User: Here is a nanobody design against a PqqD family protein from an unclassified Microbacterium, possibly one domain of that protein.

Target sequence: MTAGFRVTDRVGVIDEGEVLYAATLPRGPIVVLEGTAALVWREACSGPADTLVERITPLVDAGSIDIAGSVTTFMEDLVARGLLERT

Starting nanobody: QVQLQESGGGLVQAGGSLRLSCAASGGTFSRIPMAWFRQAPGKAREFAAGISAGLGNTDYEDSVKGRFTISRDNAKNTMYLQMNSLKPEDTAVYYCAAAFLLRNGWSSDSTDYDYWGKGTQVTVSS

The two are predicted to dock like this:
Amino acid sequence: MTAGFRVTDRVGVIDEGEVLYAATLPRGPIVVLEGTAALVWREACSGPADTLVERITPLVDAGSIDIAGSVTTFMEDLVARGLLERT
Amino acid sequence: QVQLQESGGGLVQAGGSLRLSCAASGGTFSRIPMAWFRQAPGKAREFAAGISAGLGNTDYEDSVKGRFTISRDNAKNTMYLQMNSLKPEDTAVYYCAAAFLLRNGWSSDSTDYDYWGKGTQVTVSS
């Protein structure tokens, strides 16, 4: 079974393309994901976790920046905040 | 890869204005958050203003709020800092910065930024 990510129960999501809003309902803070952050969220939720960095790489021009580390830290933060969970 | 170059610094009298520019090269300029930091002699680099990638939401350090305006022009791959009502304490090297990926729309923590310009000097005389 391939691990992935899904939106946690009781999390509301509004996806407006370049901006995505997520919050744990009813009282969680609104998290605003813009640009690359919104892109990473969508890719994380639509495919396996183990190909996430591979799928993001052609969509951005990061140069020599360690994209794997940044994506990993970002995803860990979203899970820690209870917005996404591993499947 | 994003490369950043500041311009527009210089010497100005207190009460005057300057407009800094940060020219960016790279294919993802419109998708990345950006900020201006400043560093006075002998001090740590400090957040001045930030702007988000999508909505263009802005935030400012309290001491510059109302006097500085950050903006971006994605068609020209350029970020700006309009600085009005300048004071001697605004004297610093000003750096533009950008991040590949932030958990929020901008950050006041300089360690969250991946791309940095070389800086431009602003000197405000009394």
């Amino acid at each position: 079974m391939t691990a992935g990510f899904r939106v946690t129960d009781r999390v509301g999501v509004i996806d407006e393309g370049e901006v995505l809003y997520a919050a744990t309902l009813p009282r969680g803070p609104i998290v605003v994901l813009e640009g690359t952050a919104a892109l990473v969220w969508r890719e994380a939720c639509s495919g396996p976790a183990d190909t996430l960095v591979e799928r993001i790489t052609p969509l951005v021009d990061a140069g020599s920046i360690d994209i794997a580390g940044s994506v990993t830290t970002f995803m860990e933060d979203l899970v820690a905040r209870g917005l996404l969970e591993r499947t | 890869q994003v490369q950043l170059q500041e311009s527009g610094g210089g010497l100005v009298q207190a009460g005057g204005s300057l407009r800094l520019s940060c020219a960016a090269s790279g294919g993802t300029f419109s998708r990345i958050p950006m900020a201006w930091f400043r560093q006075a002699p002998g001090k740590a680099r400090e957040f001045a203003a930030g702007i988000s990638a999508g909505l263009g939401n802005t935030d400012y350090e309290d001491s510059v709020k109302g006097r500085f305006t950050i903006s971006r022009d994605n068609a020209k791959n350029t970020m700006y800092l309009q600085m009005n009502s300048l004071k001697p304490e605004d004297t610093a090297v000003y750096y533009c910065a950008a991040a590949f990926l932030l958990r929020n729309g901008w950050s006041s923590d300089s360690t969250d930024y991946d791309y940095w310009g070389k800086g431009t000097q602003v000197t405000v005389s009394s």

How does it sit on the target?

Reply: All structures and binding effects here are computed predictions, not laboratory measurements. Numbering runs sequentially along each chain, with no antibody scheme.

In the nanobody's CDR3, L101 lies against target helix residues T36, A37, V40, S70, V71 and F74, while F100 meets T36, V60 and I67. The binder's R103 forms a salt bridge with target D77, close to the target's positive R81, and its D114 and Y115 rest on target I65. In CDR2, S52, G54 and L55 hydrogen-bond to target E34. CDR1's R31 bonds to target T36, and the framework's Q1 to target D61.

User: What does L55I/Y115I do to the binder?

Reply: Predicted affinity is lower, so the start remains the running best. L55 lay against target V19 and bonded to E34 through its backbone, while Y115 covered target I65 and bonded to the backbone of A62. Isoleucine branches close to the backbone and lacks tyrosine's hydroxyl, so either site could suffer. The variant has no reliable pose, and neither mutation can be singled out.

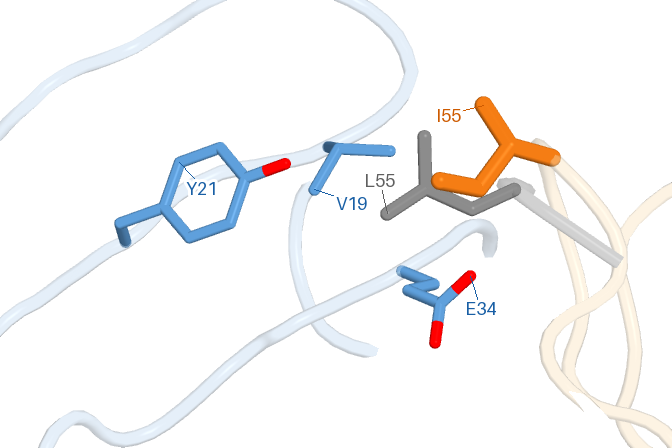
L55I, laid onto the earlier design's pose near target V19, Y21 and E34, with the old side chain gray, the new one orange and target residues blue. Only one of the repeated predictions is pictured each time, with dashes for its possible hydrogen bonds; the description keeps to bonds found in a majority of the models.

User: And S52T, in CDR2?

Reply: The modelled interaction is essentially unchanged, and S52 stays. Threonine keeps a hydroxyl and makes the same hydrogen bond to target E34. Its extra methyl group finds no new partner.

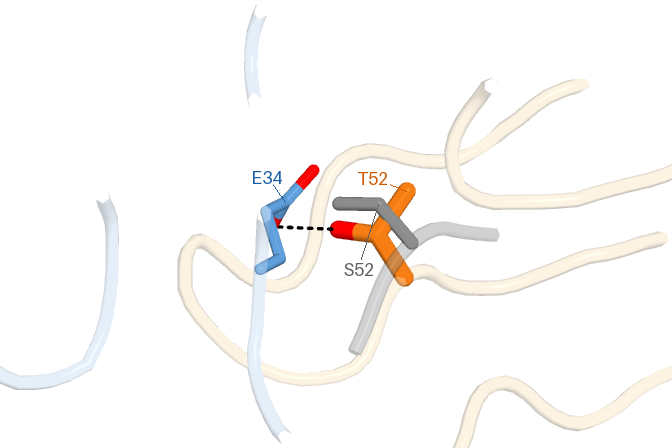
S52T beside target E34.

User: What about I32Y/R103A?

Reply: This pair is predicted to stabilize the complex and becomes the running best. In CDR1, Y32 only grazes target T36 and D61, much as I32 grazed T36. A103 gives up the salt bridge to target D77 and lightly brushes the surface around F74, but it also takes a positive charge away from target R81. Meanwhile, the binder's F100 gains target I65 and its N104 pairs backbones with target V32, though R31 loses its bonds to T36. Relief of repulsion is a plausible cause, but the credit belongs to the pair.

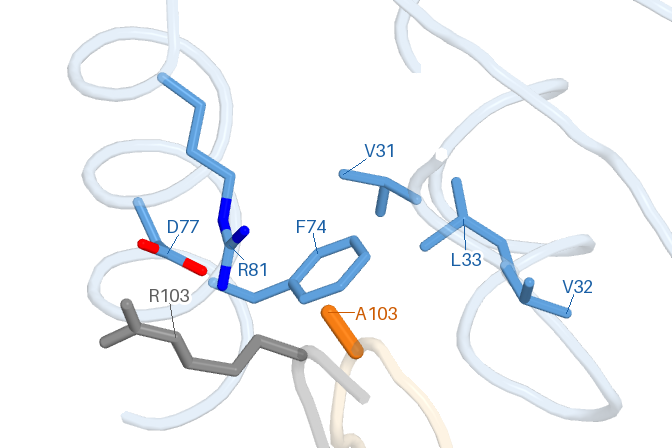
R103A among target V31, V32, L33, F74, D77 and R81.

User: What happens with G54R on top of that?

Reply: Predicted affinity is higher, and R54 joins the running best. Glycine offered only a backbone hydrogen bond to target E34. Arginine keeps it and lays a long side chain across target E18, V19 and E34, where a positive charge should suit the two glutamates. Its neighbours engage too, with A53 bonding to E34 and L55 reaching target Y21. In CDR3, A103 settles against target F74, while N104 lets go of V31 and V32.

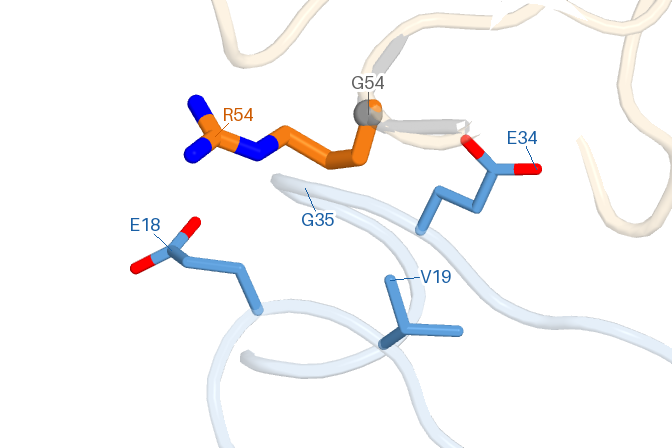
G54R with target E18, V19, E34 and G35.

User: How does W106L, in CDR3, compare?

Reply: It is predicted to be harmless but no help, so W106 stays. Neither side chain makes a lasting contact with the target. The binder's N104 regains target V31 and V32 while A103 slips off F74, with no net effect.

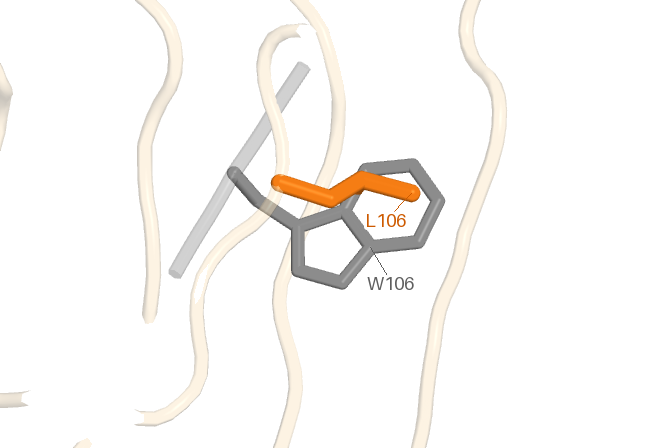
W106L, with no target residue close enough to be drawn.

User: And S108T, further along that loop?

Reply: Predicted affinity holds level, and the mutation is not kept. Neither serine nor threonine engages the target steadily here, so the added methyl has nothing to work with.

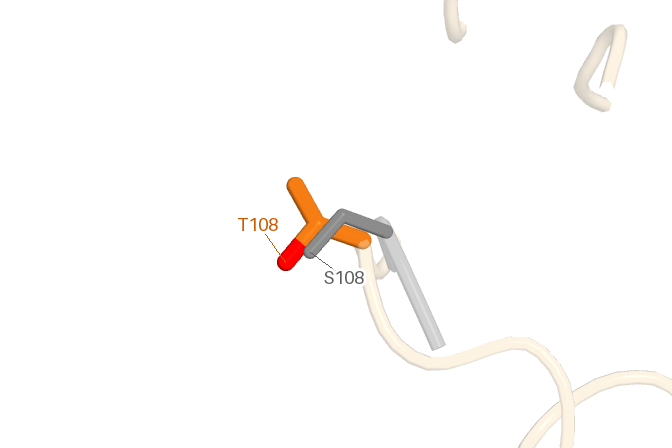
S108T, with no target residue near enough to show.

User: What does A103F do?

Reply: The modelled interaction is about as strong as before, so A103 remains. Alanine touched only target F74, whereas the ring spreads over V31, L33, F74, L78 and R81. The binder's R31 also gains a salt bridge to target E18, while L55 loses Y21. There is evidently room for a ring, but the contacts don't explain why covering more surface brings no gain.

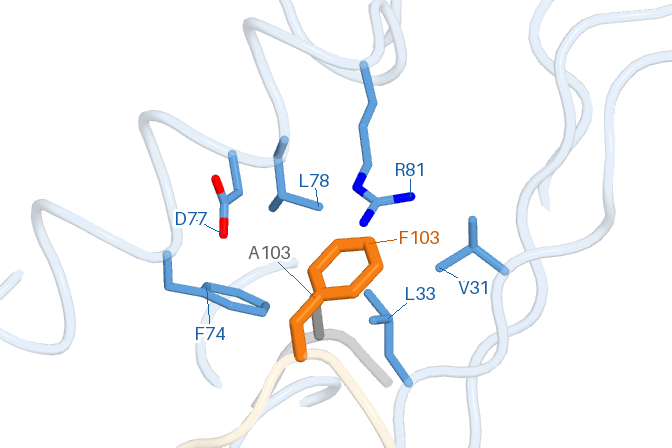
A103F among target V31, L33, F74, D77, L78 and R81.

User: What about L101Y?

Reply: It is predicted to destabilize the complex severely, and L101 stays. Leucine sits in the largely nonpolar pocket formed by target T36, A37, V40, S70, V71 and F74. The tyrosine variant yields no trustworthy pose, so its contacts are unknown. A reasonable inference is that a long, rigid ring does not fit there.

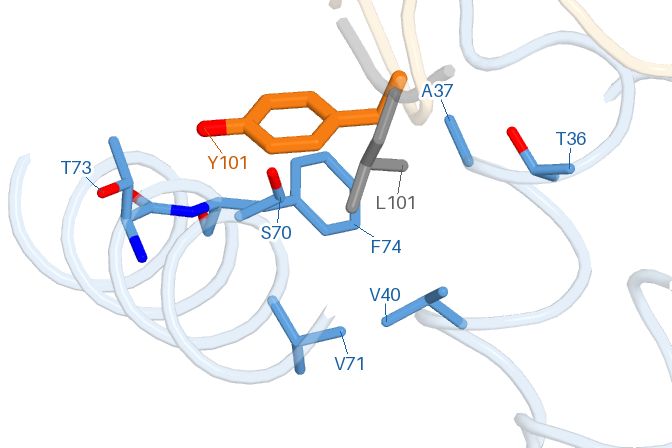
L101Y with target T36, A37, V40, S70, V71, T73 and F74.

User: How does L55P/A103Y fare?

Reply: The modelled interaction gets weaker, and neither mutation is carried forward. L55 touched target V19, Y21 and E34 and made a backbone bond to E34. Proline, which has no backbone NH, keeps no steady contact. Y103 retains target F74, adds V31 and hydrogen-bonds to R81. Elsewhere, the binder's R54 and N57 form new bonds to E34, but Q1 loses its hold on the target loop around D61. Since a ring at 103 was tolerated, proline is the likelier cause, though this variant cannot separate them.

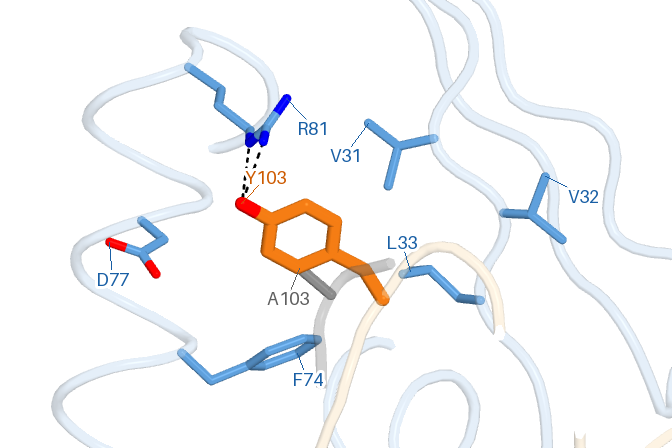
A103Y near target V31, V32, L33, F74, D77 and R81.

User: And F100V/L102Q?

Reply: Predicted affinity is much lower, so the running best stands. F100 spanned target T36, V60, A62, I65 and S70. Valine keeps the backbone bond to T36, but its short side chain reaches only V60. L102 merely skimmed target A37 and F74, and glutamine skims just A37. Losing the ring's broad coverage probably matters most, although Q102 may contribute.

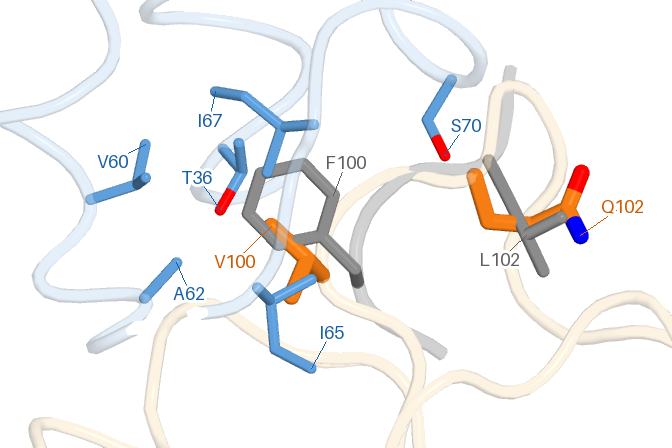
F100V/L102Q with target T36, V60, A62, I65, I67 and S70.

User: What does L101V do?

Reply: It is predicted to be roughly neutral, and leucine is retained. Valine still meets target T36, A37, S70 and F74 but falls short of V40 and V71. The binder's R31 and Y32 move against T36 as F100 leaves it, which may compensate. The pocket seems to accept a smaller aliphatic side chain.

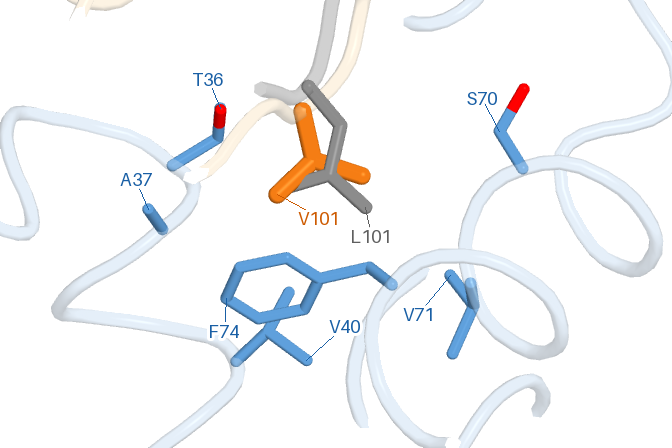
L101V with target T36, A37, V40, S70, V71 and F74.

User: What about A103E/D114Y?

Reply: Together they are predicted to be very harmful, and both are dropped. E103 keeps target F74 and forms a salt bridge with R81, but puts its negative charge beside target D77. This mirrors the original arginine, since either charge finds one partner and one like-charged neighbour. Y114 rests on target I65 just as aspartate did, and CDR2 loses some packing on target E34 and Y21. Repulsion from D77 could explain the loss, but D114Y cannot be excluded.

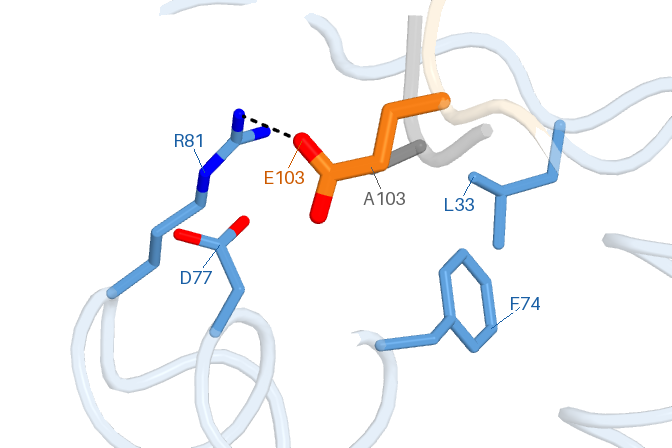
A103E with target L33, F74, D77 and R81.

User: How does R54K compare?

Reply: Predicted affinity is about the same, so R54 stays. Lysine covers the same target residues, E18, V19 and E34, keeps the backbone bond and adds a salt bridge to E18. Either long, positive side chain appears to serve.

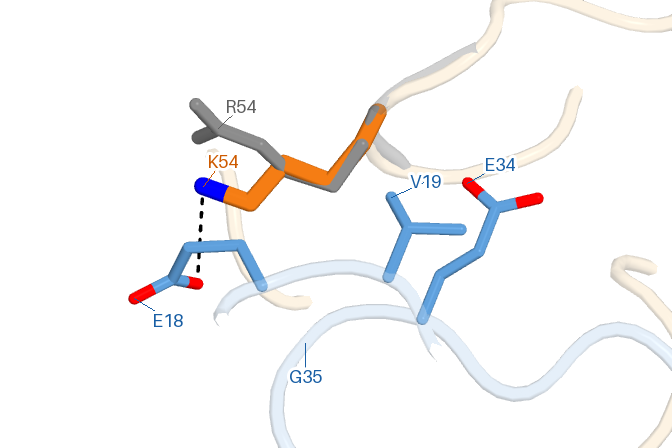
R54K with target E18, V19, E34 and G35.

User: And A103S?

Reply: The modelled interaction gets stronger, making this variant the running best. Serine preserves alanine's contact with target F74 and adds a hydrogen bond to D77, while the binder's F100 picks up target I67. A neutral hydroxyl can plausibly engage D77 without the repulsion that a charge would meet between D77 and R81.

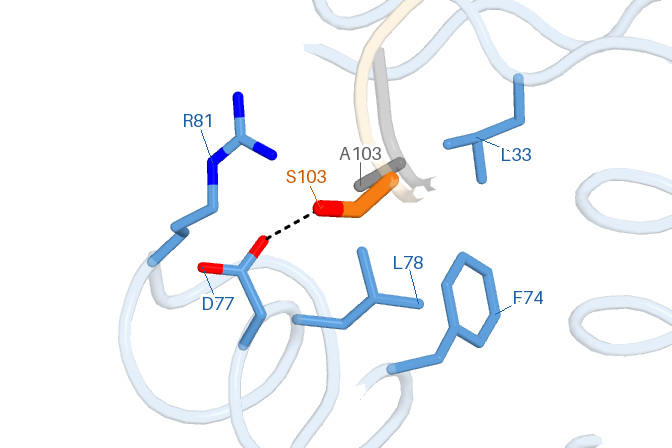
A103S with target L33, F74, D77, L78 and R81.

User: What happens with L101F?

Reply: This mutation is predicted to destabilize the complex greatly, so L101 stays. Phenylalanine touches everything leucine did, plus target V60, but its surroundings shift. The binder's F100 loses target T36, and Q1 trades D61 and G63 for I65, while CDR1 makes new backbone bonds. Taken with L101Y, this suggests that ring size or shape is the problem even without a hydroxyl. Touching more residues need not mean fitting better.

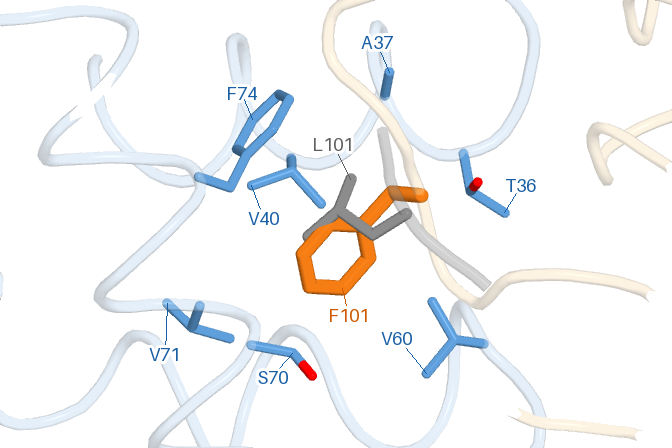
L101F with target T36, A37, V40, V60, S70, V71 and F74.

User: What about A53E?

Reply: Predicted affinity is far lower, and A53 is kept. Alanine made a backbone hydrogen bond to target E34. Glutamate loses that bond and presses its own negative charge against E34, which likely unsettles both CDR2 and CDR1. The binder's R54 comes off target V19, and R31 loses its bonds to the backbones of T36 and L59.

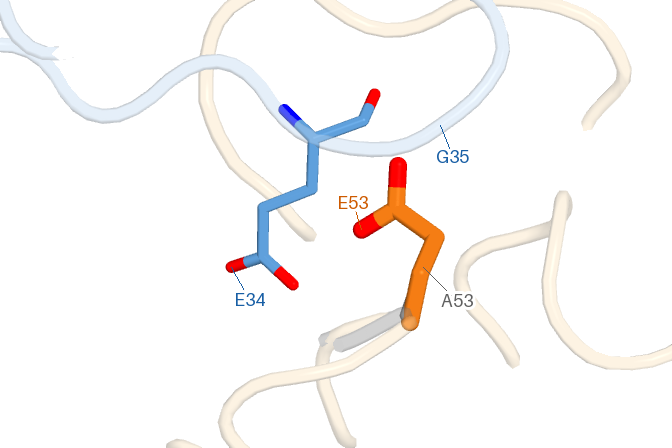
A53E beside target E34 and G35.

User: Which design is best overall, and what does this target want from a binder?

Reply: The best carries I32Y/G54R/R103S. Its predicted affinity is much higher than the start's, and its interface is modelled with confidence.

Final nanobody: QVQLQESGGGLVQAGGSLRLSCAASGGTFSRYPMAWFRQAPGKAREFAAGISARLGNTDYEDSVKGRFTISRDNAKNTMYLQMNSLKPEDTAVYYCAAAFLLSNGWSSDSTDYDYWGKGTQVTVSS

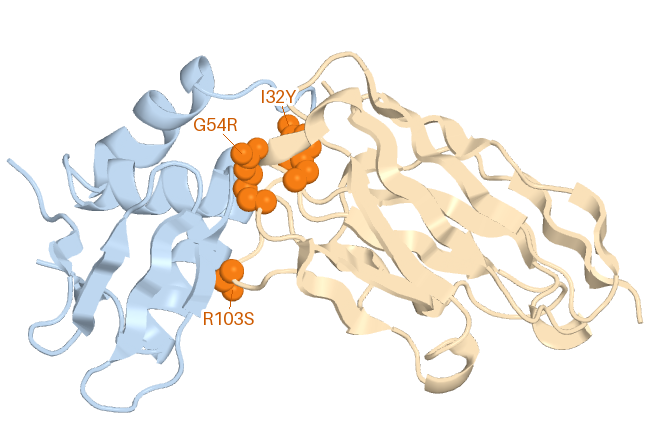
The whole final complex, with the target pale blue, the binder pale orange and side chains that differ from the start as orange spheres.

The predictions favor a nonpolar core in CDR3. Binder position 101 wants an aliphatic side chain, leucine or valine, against target A37 and F74. At 100, phenylalanine's reach across target V60, I65 and I67 looks worth keeping. At 103, near target D77 and R81, small, neutral serine does best, and phenylalanine offers nothing over alanine.

In CDR2, the predictions favor surrounding target E34 with hydrogen bonds, using a hydroxyl at 52 and the backbone of 53 to 55. Position 54 suits arginine or lysine, and leucine at 55 covers target V19 and Y21. The binder's Q1, R31, D114 and Y115 hold the rim, though their individual worth is untested, as is that of Y32. The changes tried at 106 and 108, away from the target, make no difference.

The clearest things to avoid are an aromatic ring at 101 and a negative charge at 53. On the weaker evidence of paired mutations, the predictions also argue against shrinking F100, replacing L55 with proline or isoleucine, and placing either charge at 103.